Interviewer: The target is a STAS/SEC14 domain-containing protein from Desulfovibrionaceae.

Target sequence: MSFDLLFEIRDGYVVGVVTGVIDTPEELLRKIRTMVHKGLDSHLTRFLMDERGLELRLDPHDIIQVADLLEEHNIQSMGGRSACLCNPRLMEQYRACETVYHNRSLSYRVFEREEEAVAWLMR

Starting nanobody, numbered sequentially: QVQLQESGGGLVQAGDSLRLSCAASGRTSIIYAVGWFRQAPGKEREFVAGIIRRDGITHYADFVKGRFTISRDNVKNTVYLQMNSLKPEDTAVYYCAAAFLLLGNDWAEEMGYWGQGTQVTVSS

A model of the two together, with the target as the first chain:
């Protein structure tokens, strides 16, 4: 499966809009690598990821696998934050990811409303 | 936030040795791996050698055949390419590059930041 990712730079954070399907850990890792590269290019570490058009077909084991590899690459040391907007149907799945990432010192939260996401992101 | 600076290039005779340096500055803790690449005039850029910062695991292109050695000094945030038994065919601009997430075996596709390059010229 595949996804599309578009970026917009705002004052103090990057907006990423993700559409399509992610159904392998490798696809999710490629999305994250693209985010890392965009952050380095723009000198920003804060992301608002609009994934409302994304179907995330990964189970908790897949998410743990991704998070472990990010930790191995020391991505947590970037000191960044990601706020995510997801399809409301997938909210429970997305919130389960929060614990997995937080246990590896990766700052990640899921929100229903953009205003709340931006408020948290910019604290 | 990450910068890479190559040095150590120059003009040498066939059979000579050179050591290239790739000094990293800025937020160097996020660099997972460093690769050396080279590009001769009219040719595509090609992988030479790579090293994983954390454990020191190295990778070499087949054409290197033990003539080049990649190494690292994590205290100085510097990666070295020791080039021995240089040949005129080694003439190229040499680049170092950093990967922040290394997910596959094609190192050129994995790099997220490239240095400016240093010229190596080997005369016969």
């Amino acid at each position: 499966m595949s996804f599309d990712l578009l970026f917009e730079i705002r004052d103090g954070y990057v907006v990423g809009v993700v559409t399509g399907v992610i159904d392998t850990p490798e696809e999710l890792l490629r999305k994250i690598r693209t985010m890392v590269h965009k952050g380095l290019d723009s000198h920003l570490t804060r992301f608002l990821m609009d994934e409302r058009g994304l179907e995330l077909r990964l189970d908790p084991h897949d998410i743990i696998q991704v998070a472990d590899l990010l930790e191995e690459h020391n991505i947590q040391s970037m000191g960044g934050r990601s706020a995510c907007l997801c399809n409301p149907r997938l909210m429970e799945q997305y919130r389960a990811c929060e614990t997995v990432y937080h246990n590896r010192s990766l700052s990640y939260r899921v929100f229903e409303r953009e205003e709340e996401a931006v408020a948290w992101l910019m604290r | 936030q990450v910068q890479l600076q190559e040095s150590g290039g120059g003009l040498v005779q066939a059979g000579d040795s050179l050591r290239l340096s790739c000094a990293a500055s800025g937020r160097t803790s996020i660099i997972y791996a460093v690769g050396w690449f080279r590009q001769a005039p009219g040719k595509e850029r090609e992988f030479v050698a790579g090293i994983i910062r954390r454990d020191g695991i190295t990778h070499y292109a087949d054409f290197v055949k033990g003539r080049f050695t990649i190494s690292r000094d994590n205290v100085k945030n510097t990666v070295y390419l020791q080039m021995n038994s240089l040949k005129p065919e080694d003439t190229a601009v040499y680049y170092c590059a950093a990967a922040f997430l290394l997910l596959g075996n094609d190192w050129a596709e994995e790099m997220g930041y490239w240095g400016q390059g240093t010229q190596v010229t080997v005369s016969s």

Designer: Every structure and binding outcome here comes from computation rather than experiment.

Interviewer: The first candidate makes L101G and G112S in the binder's CDR3. Is that a predicted improvement or a regression?

Designer: A large regression, with no reliable pose. Leu101 nestles against target Ile32, Arg33, Leu70, His73 and Ile75, whereas Gly112 only grazes His37. Stripping away the leucine's hydrophobic side chain is the likelier cause, though the edits come together.

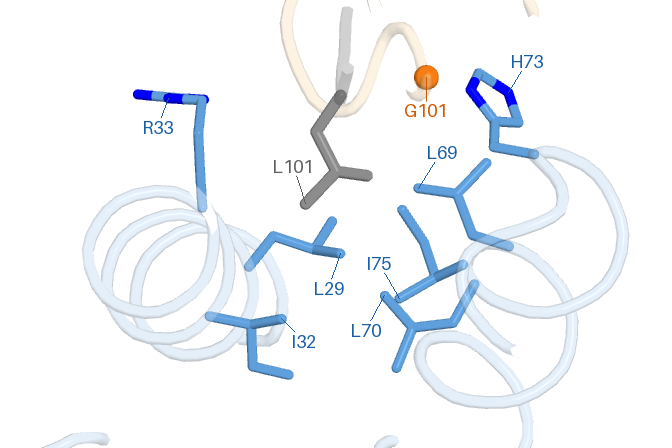
L101G beside target Ile32, Arg33, Leu70, His73 and Ile75, with the old side chain gray, the new orange and target residues blue. The close-ups each come from a single predicted structure, whose polar contacts are dashed; only those that persist from model to model count as bonds in the text.

Interviewer: What is the predicted consequence of I30Y in CDR1 with L102H in CDR3?

Designer: Sharply reduced binding, and no trustworthy pose. Ile30 rests on target Met78, and Leu102's backbone hydrogen-bonds to target His73. Either new ring might disturb that fit.

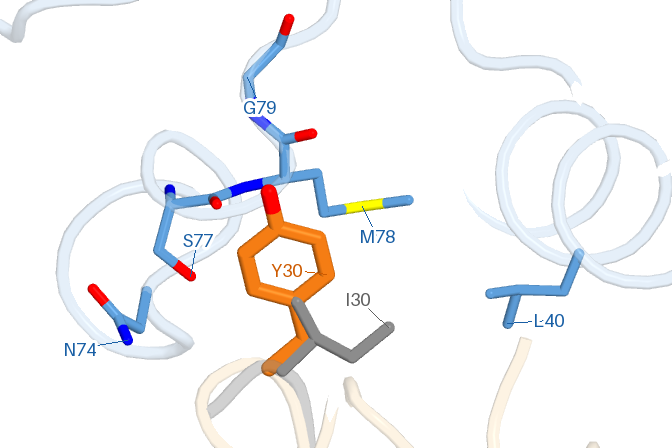
I30Y laid onto the earlier design's pose, near target Leu40, Ser77 and Met78.

Interviewer: Is modelled binding diminished by Y113F, in CDR3?

Designer: Yes. Tyr113 has no stable contact, while phenylalanine, lacking its hydroxyl, reaches target Leu40. Binder Phe100 also gains target Arg33 and His37. But binder Arg27 loses its hydrogen bond to target Ser77, and binder Leu103 leaves target Arg30 and Arg33, which may outweigh the gains.

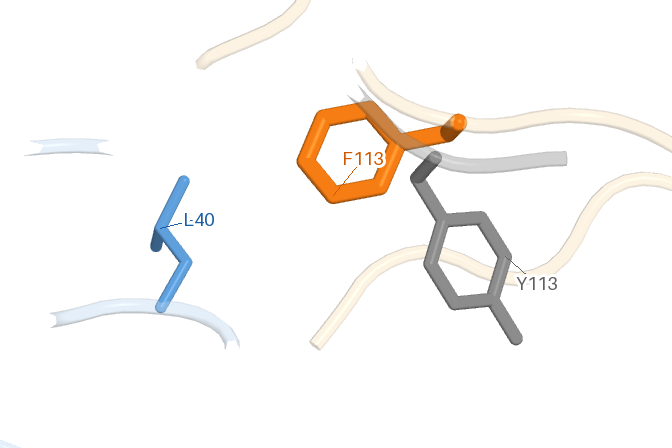
Y113F beside target Leu40.

Interviewer: Does E110N, in CDR3, undermine the starting design's predicted binding?

Designer: No, it builds on it. Glu110's salt bridge with target Arg33 gives way to an asparagine that hydrogen-bonds and packs there, while binder Glu109 takes over the salt bridge. Engaging the arginine with both residues probably helps. This becomes the current lead.

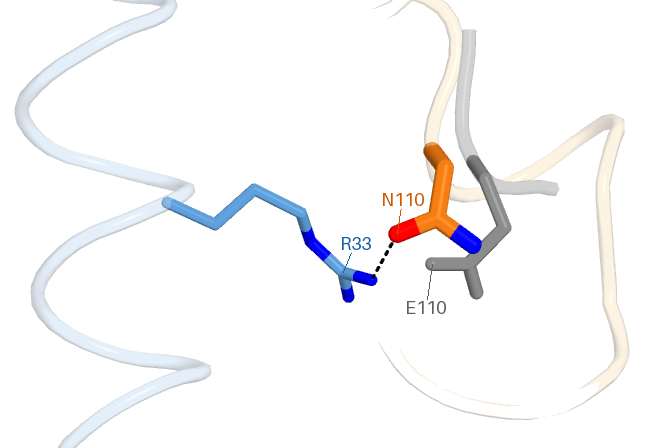
E110N beside target Arg33.

Interviewer: Is I30L a predicted step forward or back?

Designer: Neither; it performs on par. The similarly sized leucine keeps isoleucine's contact with target Met78 and adds Ser77, while binder Arg27 stops packing against Met78. It looks like an even trade, and Ile30 stays.

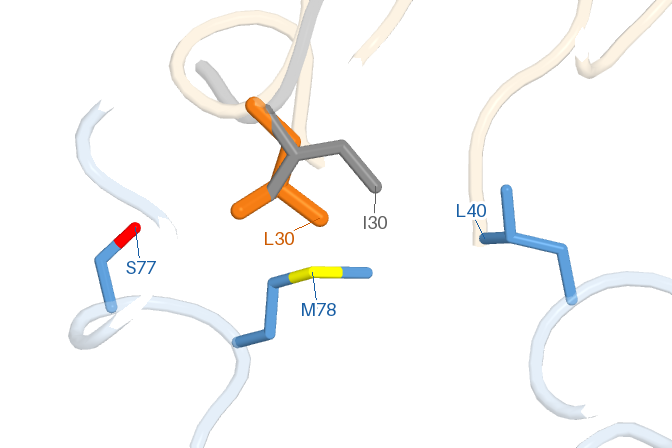
I30L near target Leu40, Ser77 and Met78.

Interviewer: How do N105E and A108Q, both in CDR3, affect computed binding?

Designer: It is essentially unaltered. Neither position holds a lasting target contact before or after, so the new charge and amide seem to have no partner. Neither is kept.

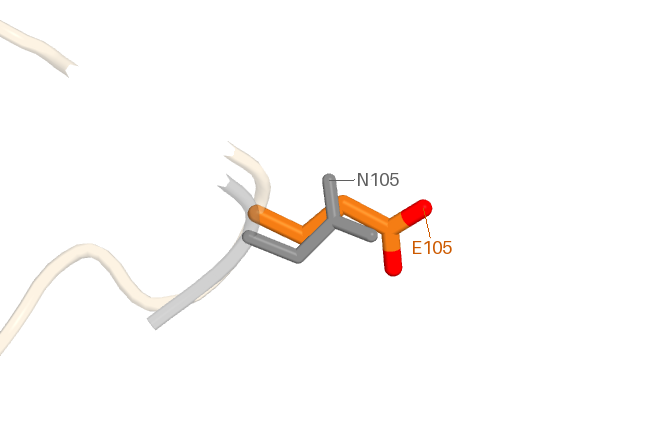
N105E, with no target residue close enough to draw.

Interviewer: Is expected binding weakened by Y32G in CDR1 with L102S?

Designer: Yes, severely, and the pose becomes uncertain. Both original residues hold target His73, Tyr32 by packing and Leu102 through its backbone. Glycine removes the ring, and serine might support the loop less well, but their effects can't be separated.

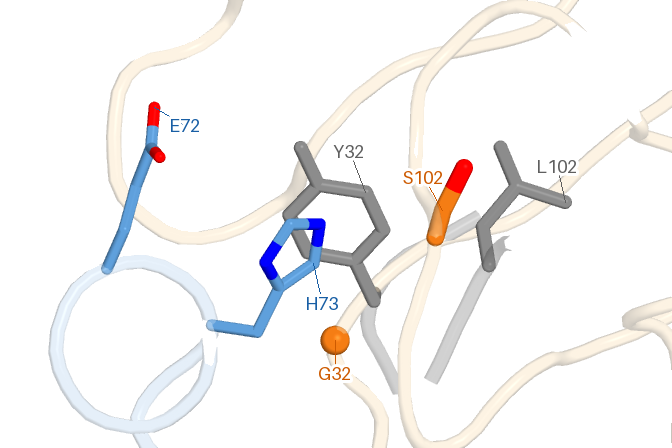
Y32G and L102S near target Glu72 and His73.

Interviewer: Do R54L in CDR2 and F100L in CDR3 undercut the current lead in the model?

Designer: Yes, badly. Arg54 brushes target Glu72, and leucine has no consistent contact. Leu100 keeps phenylalanine's contact with target Leu40 and adds Val36 and Met78, while binder Leu101 and Tyr113 also gain packing. Those gains don't explain the drop; losing a positive charge near Glu72 may contribute.

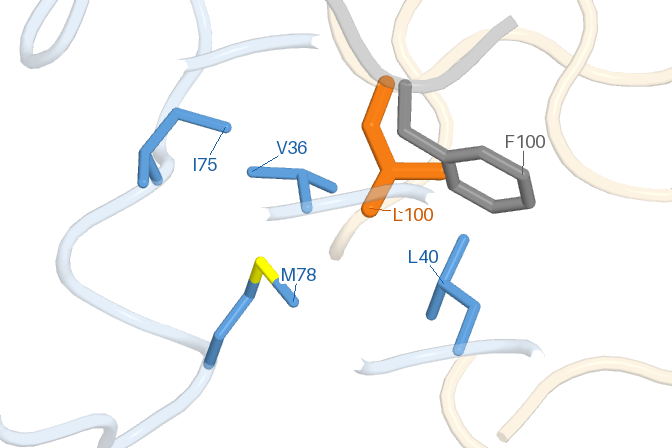
F100L among target Val36, Leu40, Ile75 and Met78.

Interviewer: With Asn110 in place, is Y113F a predicted gain or loss?

Designer: A loss. Tyr113 has no firm contact, and phenylalanine only skims target Leu40. Binder Ile30 and Phe100 gain packing, but Arg27's bond to target Ser77 goes, as does the packing of Leu101 on target Ile32 and Glu109 on target Arg33. The shift apparently costs more than it returns.

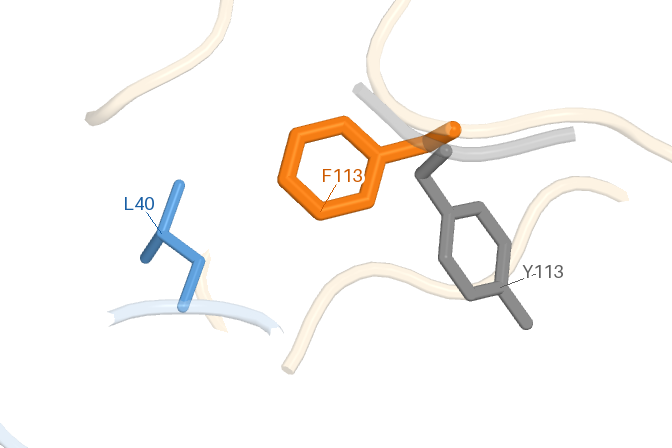
Y113F next to target Leu40.

Interviewer: What do R27L and I30Y, both in CDR1, mean for predicted binding?

Designer: A steep reduction. Arg27 hydrogen-bonds to target Ser77's backbone and lies against Met78; leucine's side chain cannot form that bond and merely grazes Leu40. Tyr30 keeps isoleucine's Met78 contact and adds Leu40. The lost bond, the bulkier ring or both could be responsible.

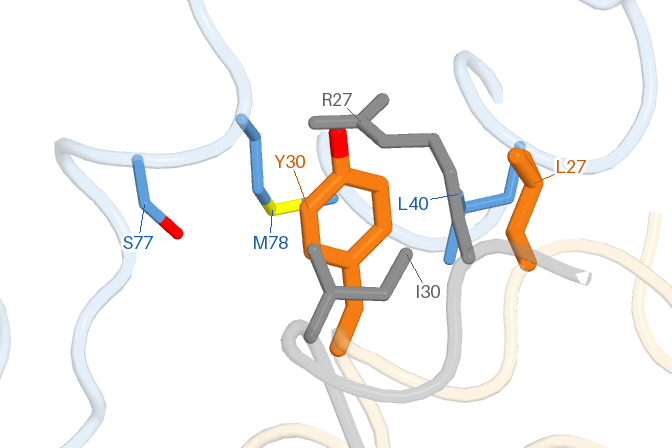
R27L and I30Y near target Leu40, Ser77 and Met78.

Interviewer: Does modelled binding fall with F100V and G112P?

Designer: No, it is enhanced. Valine keeps phenylalanine's contact with target Leu40 and adds Met78, which binder Ile30 releases. Gly112 only brushes target His37 and Asp41, whereas proline sits against His37 and Leu40 and may stiffen the loop. Binder Tyr113 reaches Leu40 too. The pair seems to cover this nonpolar patch better, and both edits join the current lead.

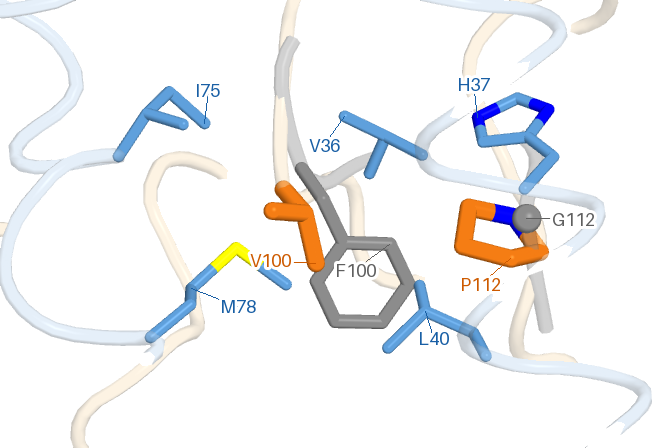
F100V and G112P among target Val36, His37, Leu40, Ile75 and Met78.

Interviewer: Do R27Y and, in CDR3, L103Y erode that predicted binding?

Designer: Yes. Tyr103 retains leucine's contacts with target Leu29 and Arg33, adds Glu26 and Arg30, and hydrogen-bonds to Arg30's backbone. However, Arg27's bond, now to target Met78's backbone, disappears, and Tyr27 hardly reaches Ser77 or Met78. That loss may dominate, though neither edit appears alone.

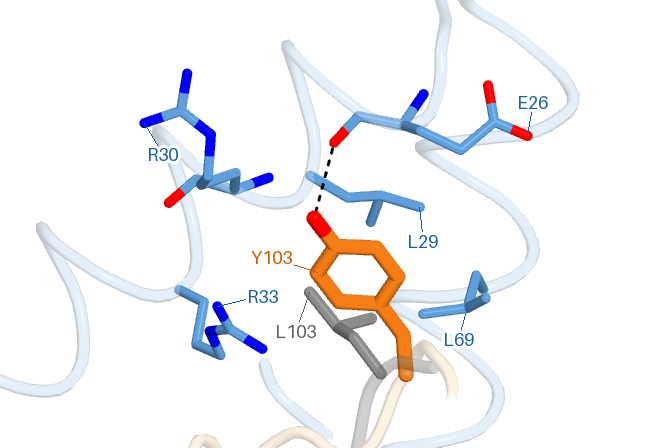
L103Y among target Glu26, Leu29, Arg30, Arg33 and Leu69.

Interviewer: Is P112Q computed to be better or worse than the current lead?

Designer: Worse. Glutamine preserves the packing on target His37 and Leu40 and adds hydrogen bonds to His37 and Asp41. Binder Ile30 gains Leu40, but Tyr113 loses it. Proline's rigidity may be worth more than polar bonds that compete with water.

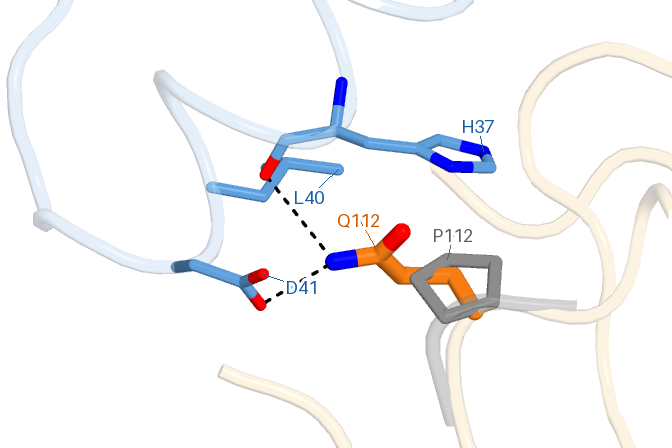
P112Q beside target His37, Leu40 and Asp41.

Interviewer: What is the expected effect of L101Y with N110Y?

Designer: Greatly reduced binding, without a dependable pose. Leu101 fits against target Ile32, Arg33, Leu70 and His73, and Asn110 hydrogen-bonds to Arg33. Either tyrosine could crowd the space around that arginine.

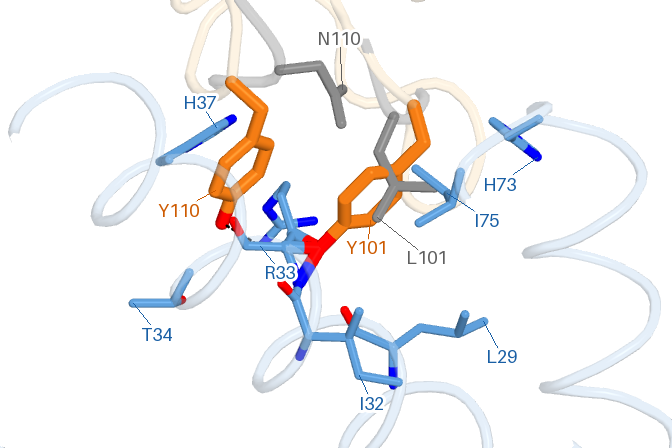
L101Y and N110Y near target Leu29, Ile32, Arg33, His37, His73 and Ile75.

Interviewer: Does R54Y diminish predicted binding?

Designer: Yes. Arginine's light touch on target Glu72 vanishes, tyrosine finds no steady partner, and binder Arg27 loses its bond to target Met78. Both replacements at position 54 remove a positive charge, so attraction to Glu72 may matter despite the slight contact.

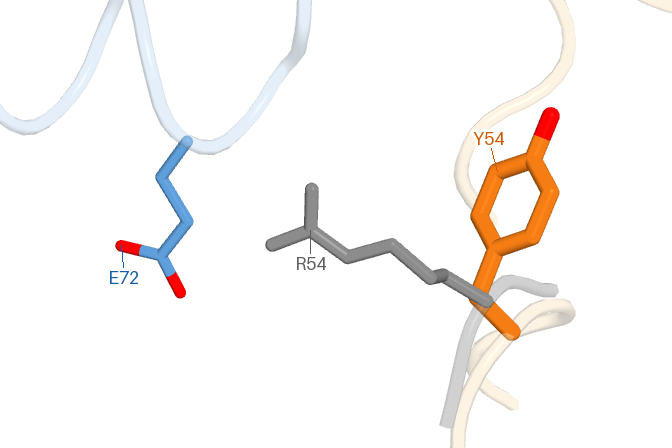
R54Y near target Glu72.

Interviewer: Do N110D and Y113F together undermine the current lead's modelled binding?

Designer: No, they build on it, and both are kept. Aspartate turns asparagine's hydrogen bond with target Arg33 into a salt bridge. Phe113 lies against target Leu40, as tyrosine does, and binder Val100 gains target Val36. Y113F alone hurts earlier designs, so either the aspartate compensates or Val100 and Pro112 make a better setting for it.

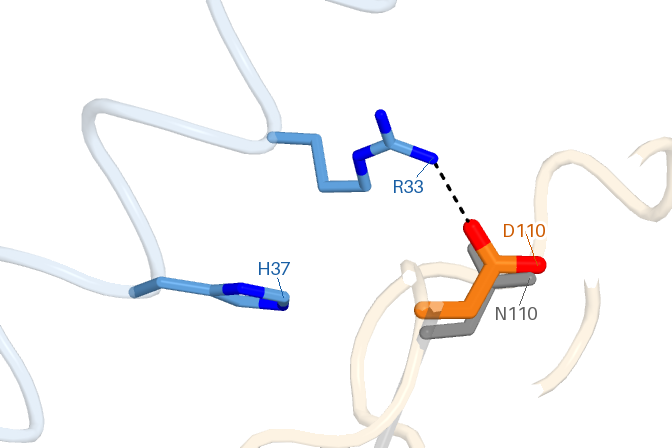
N110D beside target Arg33 and His37.

Interviewer: Which design comes out best overall?

Designer: That one, carrying F100V, E110D, G112P and Y113F relative to the start. It is predicted to bind far better, with a confidently modelled interface.

Final sequence: QVQLQESGGGLVQAGDSLRLSCAASGRTSIIYAVGWFRQAPGKEREFVAGIIRRDGITHYADFVKGRFTISRDNVKNTVYLQMNSLKPEDTAVYYCAAAVLLLGNDWAEDMPFWGQGTQVTVSS

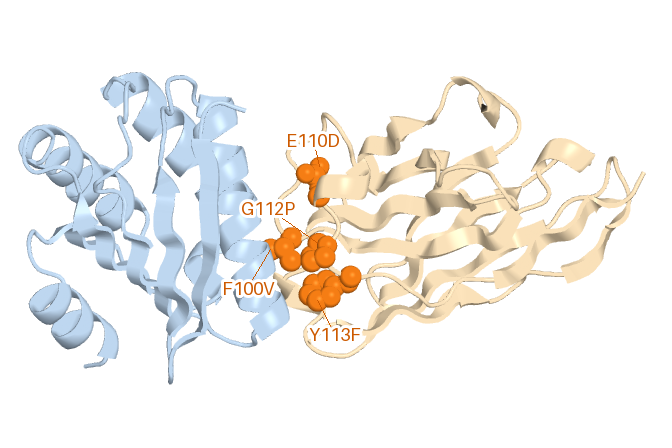
The final complex, with the target pale blue, the binder pale orange and side chains that differ from the start as orange spheres.

Interviewer: So what does this target want from a binder?

Designer: The predictions favor a largely hydrophobic CDR3 lying across its helices. Leu101 fits against target Ile32, Arg33, Leu70 and His73, and Leu103 covers target Leu29, Arg30 and Arg33. Compact Val100, rigid Pro112 and aromatic Phe113 surround target Leu40, although phenylalanine appears favorable only in this final combination.

Target Arg33 suits polar or acidic partners, here Glu109 and the shorter Asp110. Target His73 is held by Leu102's backbone and the ring of Tyr32, which also hydrogen-bonds to target Glu72.

The predictions also favor keeping binder Arg27 and Arg54, though neither holds a firm contact in the final model. They disfavor glutamine at 112 and, on evidence from paired edits only, glycine at 32 or 101, histidine or serine at 102, and tyrosine at 30, 101 or 110. Extra contacts alone are a poor guide, since several candidates gain them and still lose predicted binding.